# Redesigning a minibinder against a CopG-family ribbon-helix-helix protein

The surface this binder covers is a long helical stretch near the N-terminus of a CopG-family ribbon-helix-helix protein from Campylobacterales. Leucines and isoleucines run along it, flanked by polar and charged side chains.

Target sequence: MYDDNESDLHKISSNIHSLSKTLHEVKTLIKDKEEKLKVISKRDKKRRESLKIAQMKFVNVSTNIKAEEYTKLESRLKELKMSKSAYLKMLIESDLNIANKV

Starting binder, 86 residues: SDEIEEQARLAEKRITQIDNLHDAMKRGFETLQRKWPNLSKAERRRIISALKGADAVLEEVLENPDVSLEVIEENLDIVESAVALL

Predicted starting complex, target first:
């Protein structure tokens, strides 16, 4: 009571020691929240990339072809083990010389 | 997603600054203890006030992990500045 500085010194010493354990628990809680936010961020980023692809980066191109031509296309896709979209994209890029640019 | 990524970054920084404040409190206390006989009453009071402020912030963190990063950083600066004058 007479010397408030010495009383405060003792209390500070006691609190420093007691805080180590309890702060560890709080830091663990904050770390868990951070990890959950990282998971949400990864899922949101993937969703946004899918939307971006659907809206702006790619356009749909369609046309009609004869049934005979479609049959030949399907046979060719089976031989190459490619999807229709992969095959058509490959042909368009080849004709446009996109893969040949250096 | 930028907001979510920023919140995750702030959480990591909050953990770091909580540790820094606790460590600054420990080092400030050790310096105060070592220099105690050579300090005036006013010098002792200034350091003790800074350490009490840090203790109060850390106790609030125990009850509310979302205590603002700004408050933690302000009290870290206060403790470090007070100790630097010793």
């Amino acid at each position: 009571m007479y010397d408030d500085n010495e009383s405060d010194l003792h209390k500070i010493s006691s609190n420093i020691h007691s805080l180590s354990k309890t702060l560890h628990e709080v830091k663990t809680l904050i770390k868990d929240k951070e990890e959950k936010l990282k998971v949400i961020s990864k899922r949101d980023k993937k969703r946004r990339e899918s939307l971006k692809i659907a809206q702006m980066k790619f356009v749909n191109v369609s046309t009609n072809i004869k049934a005979e031509e479609y049959t030949k296309l399907e046979s060719r896709l089976k031989e190459l083990k490619m999807s229709k979209s992969a095959y058509l994209k490959m042909l368009i890029e080849s004709d446009l010389n996109i893969a040949n640019k250096v | 997603s930028d907001e979510i990524e920023e919140q995750a970054r702030l959480a990591e920084k909050r953990i770091t600054q909580i540790d820094n404040l606790h460590d600054a409190m420990k080092r400030g206390f050790e310096t105060l203890q070592r220099k105690w006989p050579n300090l005036s009453k006013a010098e002792r009071r200034r350091i003790i006030s800074a350490l009490k402020g840090a203790d109060a912030v850390l106790e609030e963190v125990l009850e509310n992990p979302d205590v603002s990063l700004e408050v933690i950083e302000e009290n870290l600066d206060i403790v470090e500045s007070a100790v630097a004058l010793l």

All structures and outcomes here are computational predictions, judged at the interface, and none is measured. Every replacement is in the binder, and each design is compared with the current lead, initially the starting sequence.

## I4->A + R44->A

Binder I4, early in helix 1, rests against target L37 and S41, while binder R44 in helix 2 only grazes target N5. Predicted binding is much weaker, and no reliable complex emerges. Both replacements remove side-chain bulk, but this design cannot separate their effects.

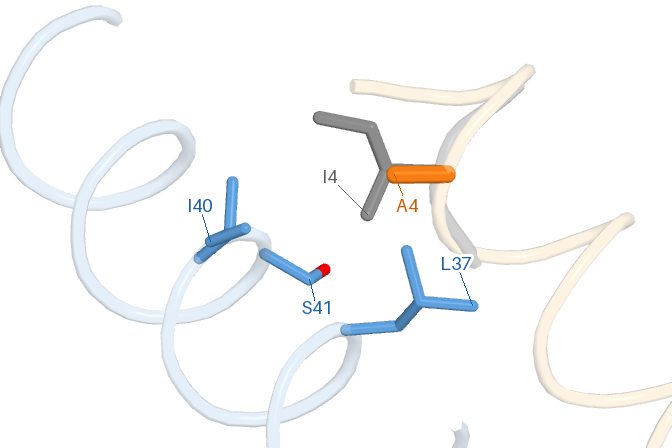
I4->A overlaid on the earlier pose near target L37, I40 and S41, with the old side chain gray, the new one orange and target residues blue. These views use one predicted model apiece and draw its polar contacts as dashes; a bond that most other predictions lack is treated as absent in the text.

## K41->T

Binder K41 in helix 2 makes only glancing contact with target N5. Predicted binding is essentially unchanged, and the lead stays. Threonine is just as peripheral, suggesting that this position contributes little, although binder I48 picks up contact with target I12.

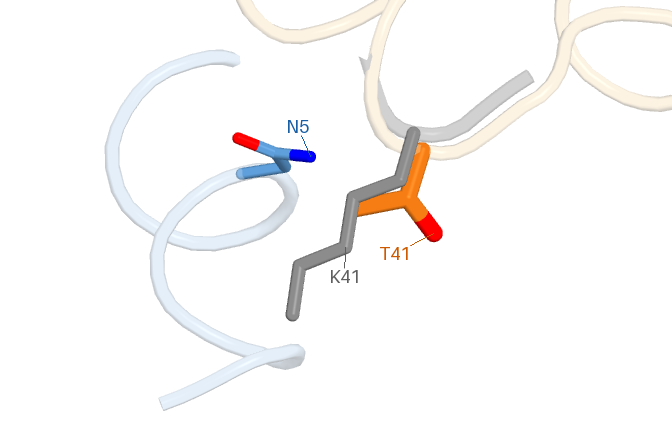
K41->T beside target N5.

## W36->F

Binder W36 in helix 1 lies against target N5, E6 and L9. With phenylalanine, predicted binding is weaker. The model cannot place this variant confidently, but the smaller ring may cover that patch less well than tryptophan does.

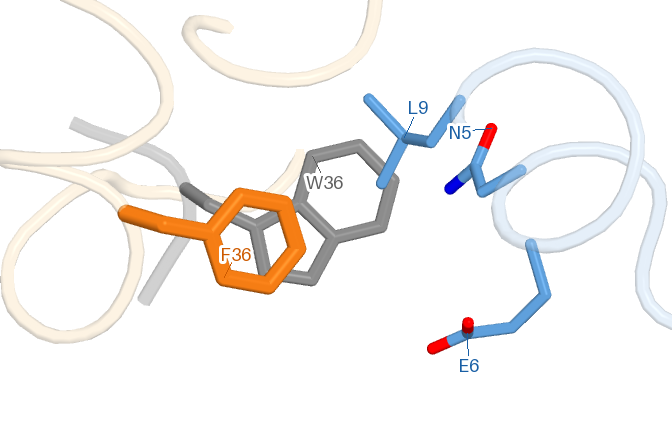
W36->F with target N5, E6 and L9.

## D19->Y

Binder D19, midway along helix 1, packs against target K27 and forms a salt bridge with it. Predicted binding falls sharply, leaving no dependable pose. Tyrosine has no negative charge to offer the lysine, which is a plausible cause.

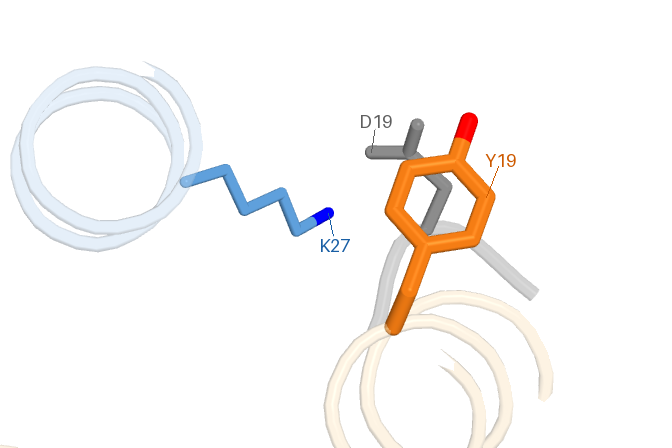
D19->Y next to target K27.

## A8->H

Binder A8 in helix 1 brushes target E34, L37 and K38. The replacement gives weaker predicted binding and an uncertain placement. A histidine ring may be too bulky where the helices pass close together.

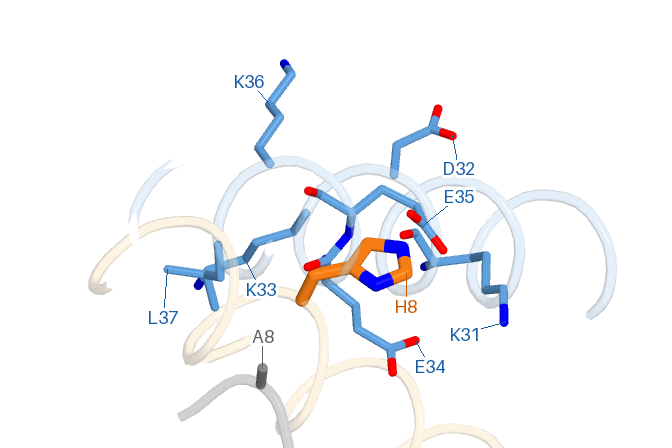
A8->H overlaid on the earlier pose, with target K31 through L37.

## E5->N + E12->Y + I18->F

In binder helix 1, E5 hydrogen-bonds to target S41 and pairs with K45, E12 presses against the like-charged target E34, and I18 contacts target L23 and K27. Predicted binding is weaker. With no trustworthy structure to inspect, the loss cannot be traced to any one replacement.

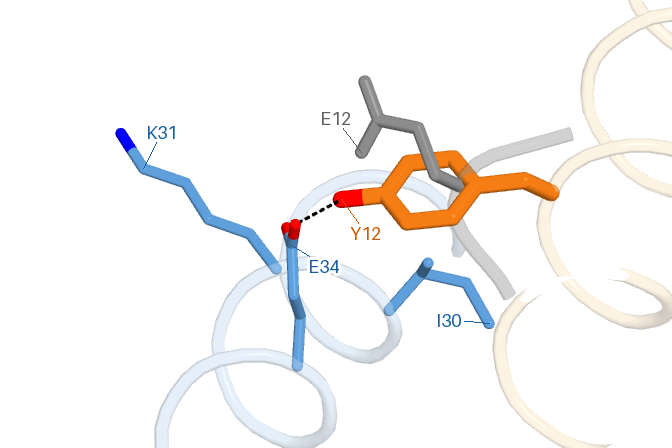
E12->Y with target I30, K31 and E34.

## I4->A + E59->Q

Binder I4 contacts target L37 and S41, and binder E59 in helix 2 hydrogen-bonds to target N15. Predicted binding is stronger, making this the current lead.

A4 sits against target I40 and S41, and binder Q7 now reaches target L37. Q59 only skims target N15 and L19, and binder E5 loses its hydrogen bond to S41. Alanine may let helix 1 settle differently, though neither replacement is isolated. Since I4->A is tolerated here, R44->A becomes the likelier culprit in the first design.

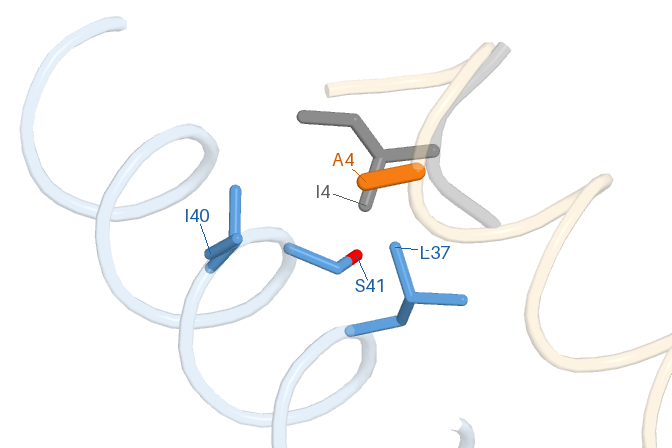
I4->A with target L37, I40 and S41.

## E5->N + Q7->K + P65->L

Binder E5 pairs with target K45, Q7 leans on target L37, and P65, in the loop after helix 2, touches target V26 and I30. Predicted binding is far weaker, with no convincing pose. Losing proline could loosen the loop, and lysine could be unwelcome near this lysine-rich stretch, but neither idea is tested alone.

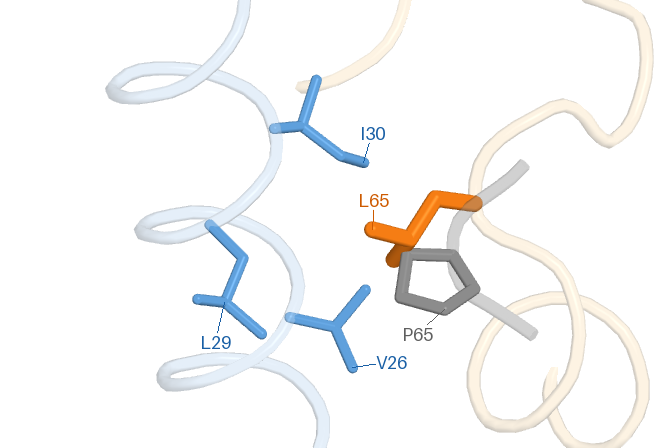
P65->L with target V26, L29 and I30.

## I48->H + K52->Y

In binder helix 2, I48 contacts target N5 and D8, while K52 lies against target D8 and I12 and forms a salt bridge with D8. This pair makes predicted binding much weaker.

H48 adds contact with target L9 and Y52 keeps I12, but the salt bridge is gone. Binder A4 also leaves target I40, and binder W36 leaves N5. The rings may fit poorly while sacrificing a useful charge pair.

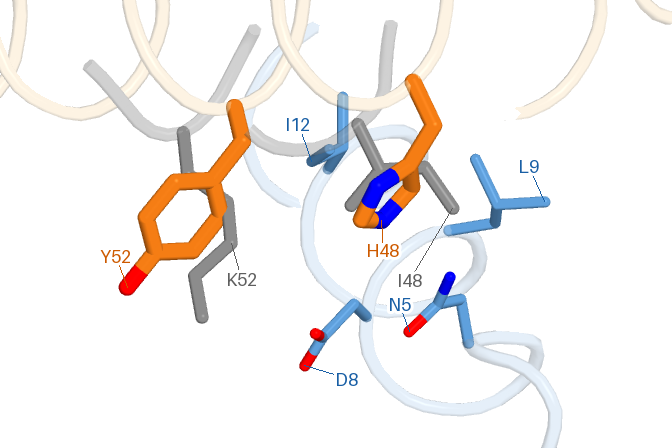
I48->H + K52->Y with target N5, D8, L9 and I12.

## D2->E + E12->A + D19->M

Binder D2, near the N-terminus, hardly reaches target R48. Binder E12 abuts target E34, and D19 pairs with target K27. The result is much weaker predicted binding and no reliable placement. Losing the charge at 19 is a reasonable suspect, given D19->Y, although the other replacements may contribute.

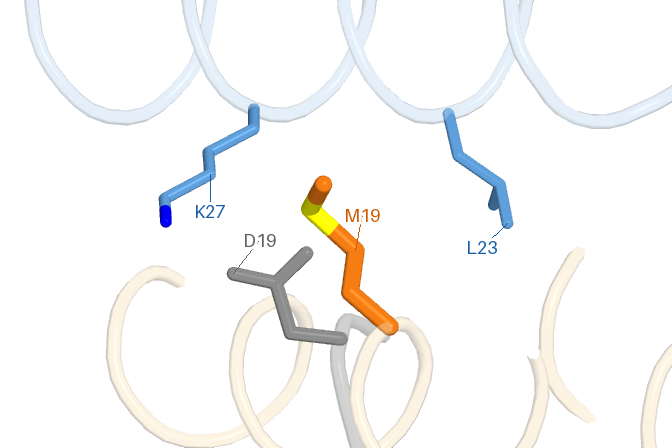
D19->M with target L23 and K27.

## E5->Q + L58->V

Binder E5 forms a salt bridge with target K45, and L58 in helix 2 nestles against target L19 and L23. Predicted binding weakens greatly, and the complex is poorly defined. Valine is shorter and less helix-friendly than leucine, so it may fill this hydrophobic patch badly. The share due to E5->Q is unknown.

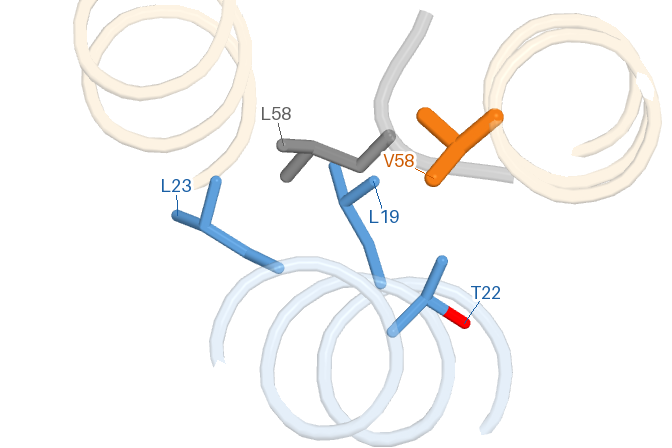
L58->V with target L19, T22 and L23.

## E5->F + A11->I + Q59->H

Binder E5 pairs with target K45, A11 in helix 1 touches target E34, and Q59 skims target N15 and L19. Together, the replacements give weaker predicted binding.

F5 only grazes target S41, I11 contacts I30 instead of E34, and H59 rests on L19. Binder A4 and Q7 lose their packing against the target, so the added bulk may push the start of helix 1 away.

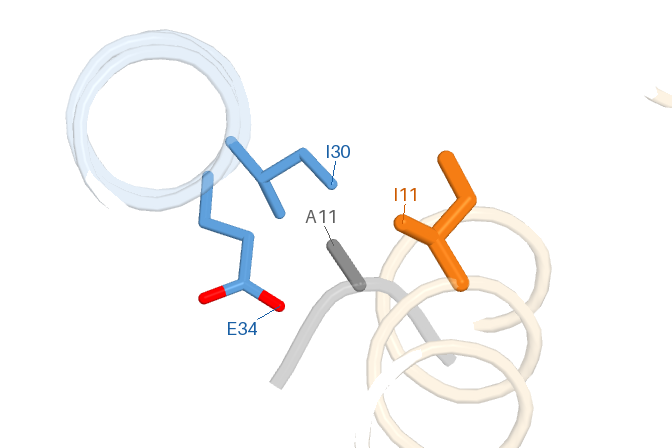
A11->I with target I30 and E34.

## E5->G

Binder E5, near the start of helix 1, holds a salt bridge to target K45. With glycine, predicted binding is stronger, and this becomes the current lead.

G5 makes little contact beyond brushing target S41. Binder D2 gains a hydrogen bond to S41, while the backbone of binder S1 loses one to target D44. Glycine may free the N-terminus to rearrange. The K45 bridge appears dispensable, so its loss alone is a poor explanation for the earlier setbacks involving position 5.

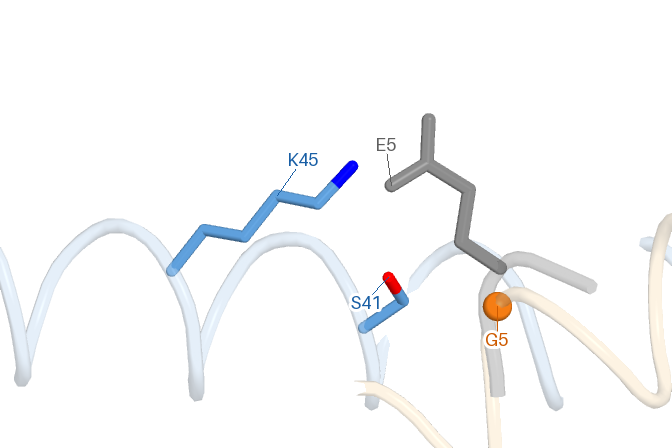
E5->G with target S41 and K45.

## E12->R + F29->H + Q33->R

In binder helix 1, E12 faces the negative target E34, F29 covers target L9, I12, S13 and I16, and Q33 has no lasting contact. Predicted binding is stronger, and all three replacements pass into the current lead.

R12 turns a repulsion into a salt bridge with target E34. R33 pairs with target E6 and lies against L9, while H29 hydrogen-bonds to target S13 and contacts I16 and H17. The binder shifts, bringing its H22 into a hydrogen bond with target S20 and its I18 onto target V26. Better matching of charges and polar groups probably helps, though the credit cannot be divided.

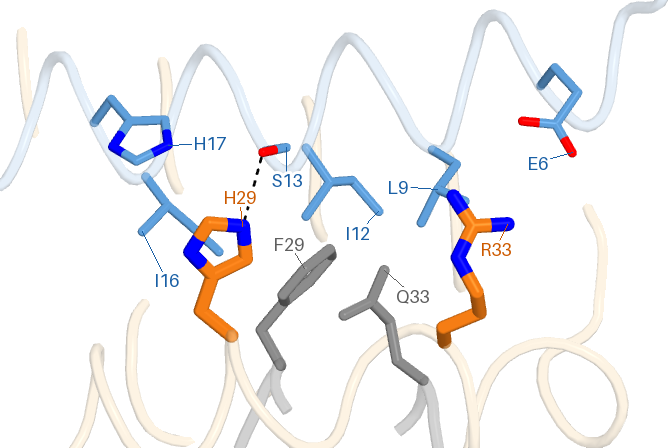
F29->H + Q33->R with target E6, L9, I12, S13, I16 and H17.

## D19->N + L58->A

Binder D19 retains its salt bridge to target K27, and L58 now contacts target T22, L23 and V26. Predicted binding is much weaker.

N19 offers K27 only a neutral hydrogen bond, and A58 touches L19 instead. The pose moves, and binder D2 and A4 lose their hold on target S41. Both the lost charge and the lost hydrophobic bulk could matter, consistent with earlier variants at these positions.

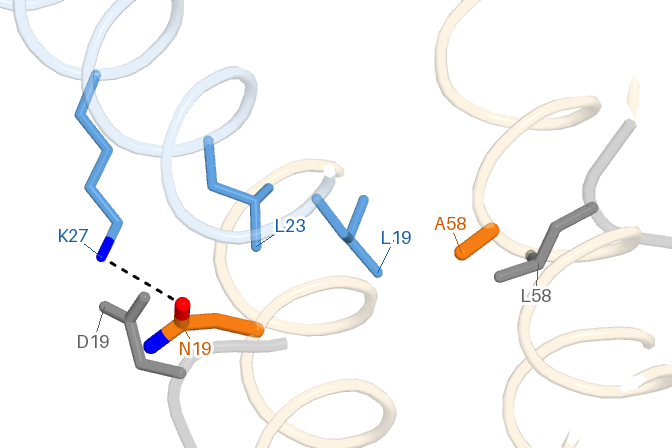
D19->N + L58->A with target L19, L23 and K27, the old binder overlaid on the new pose.

## A4->E + H29->F + D55->N

Binder A4 sits against target I40 and S41, H29 hydrogen-bonds to target S13, and D55 in helix 2 hydrogen-bonds to target S18 and T22. Predicted binding comes out weaker.

E4 adds contact with target L37 but brings a negative charge near target D44. F29 packs against target L9, S13 and I16 without a hydrogen bond, and N55 simply touches target N15. Binder H22 returns toward its earlier contacts, suggesting that the lost hydrogen bonds help hold the shifted pose.

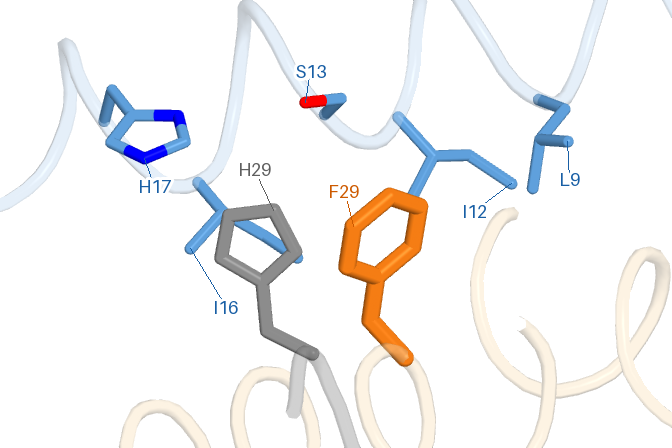
H29->F with target L9, I12, S13, I16 and H17.

## L86->I

Binder L86, the C-terminal residue, rests on target I16. Predicted binding is about the same, so the lead keeps leucine. Isoleucine makes the same contact, and either hydrophobic shape seems to serve.

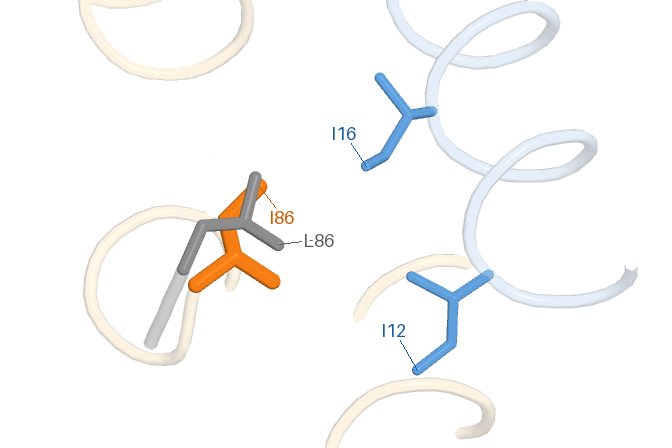
L86->I with target I12 and I16.

## The best design

The best design carries I4->A + E5->G + E12->R + F29->H + Q33->R + E59->Q. Its predicted binding is much stronger than the starting binder's, and its interface is modelled with confidence.

Final sequence: SDEAGEQARLARKRITQIDNLHDAMKRGHETLRRKWPNLSKAERRRIISALKGADAVLQEVLENPDVSLEVIEENLDIVESAVALL

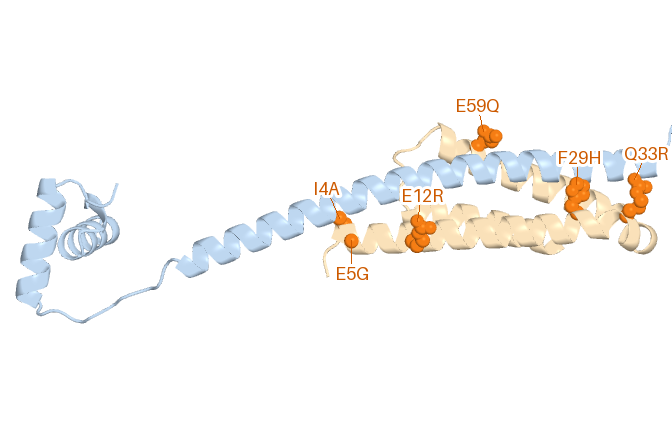
The whole final complex, with the target pale blue, the binder pale orange and side chains that differ from the start as orange spheres.

## What this target wants from a binder

The predictions favor continuous hydrophobic cover along the target helix. Binder L32 and W36 cover target L9 and I12, M25 spans target I16 to L23, I15 and I18 cover target L23 to I30, and L58 meets target T22, L23 and V26. Of these, the designs support a large aromatic at 36 and, less directly, a full-sized leucine at 58.

Along the edges, they favor complementary charges: binder D19 against target K27, R12 against E34, R33 against E6, and R45 against D8. Binder H22, H29 and D55 supply hydrogen bonds to the target's serines and threonine. Much of this support comes from combined replacements or modelled contacts, so individual contributions remain uncertain.

Near the binder's N-terminus, the predictions favor small residues: alanine at 4, 8 and 11, and glycine at 5. Avoid added bulk there, rings at 48 and 52 together, neutral residues at 19, and acidic side chains facing target E34 or D44.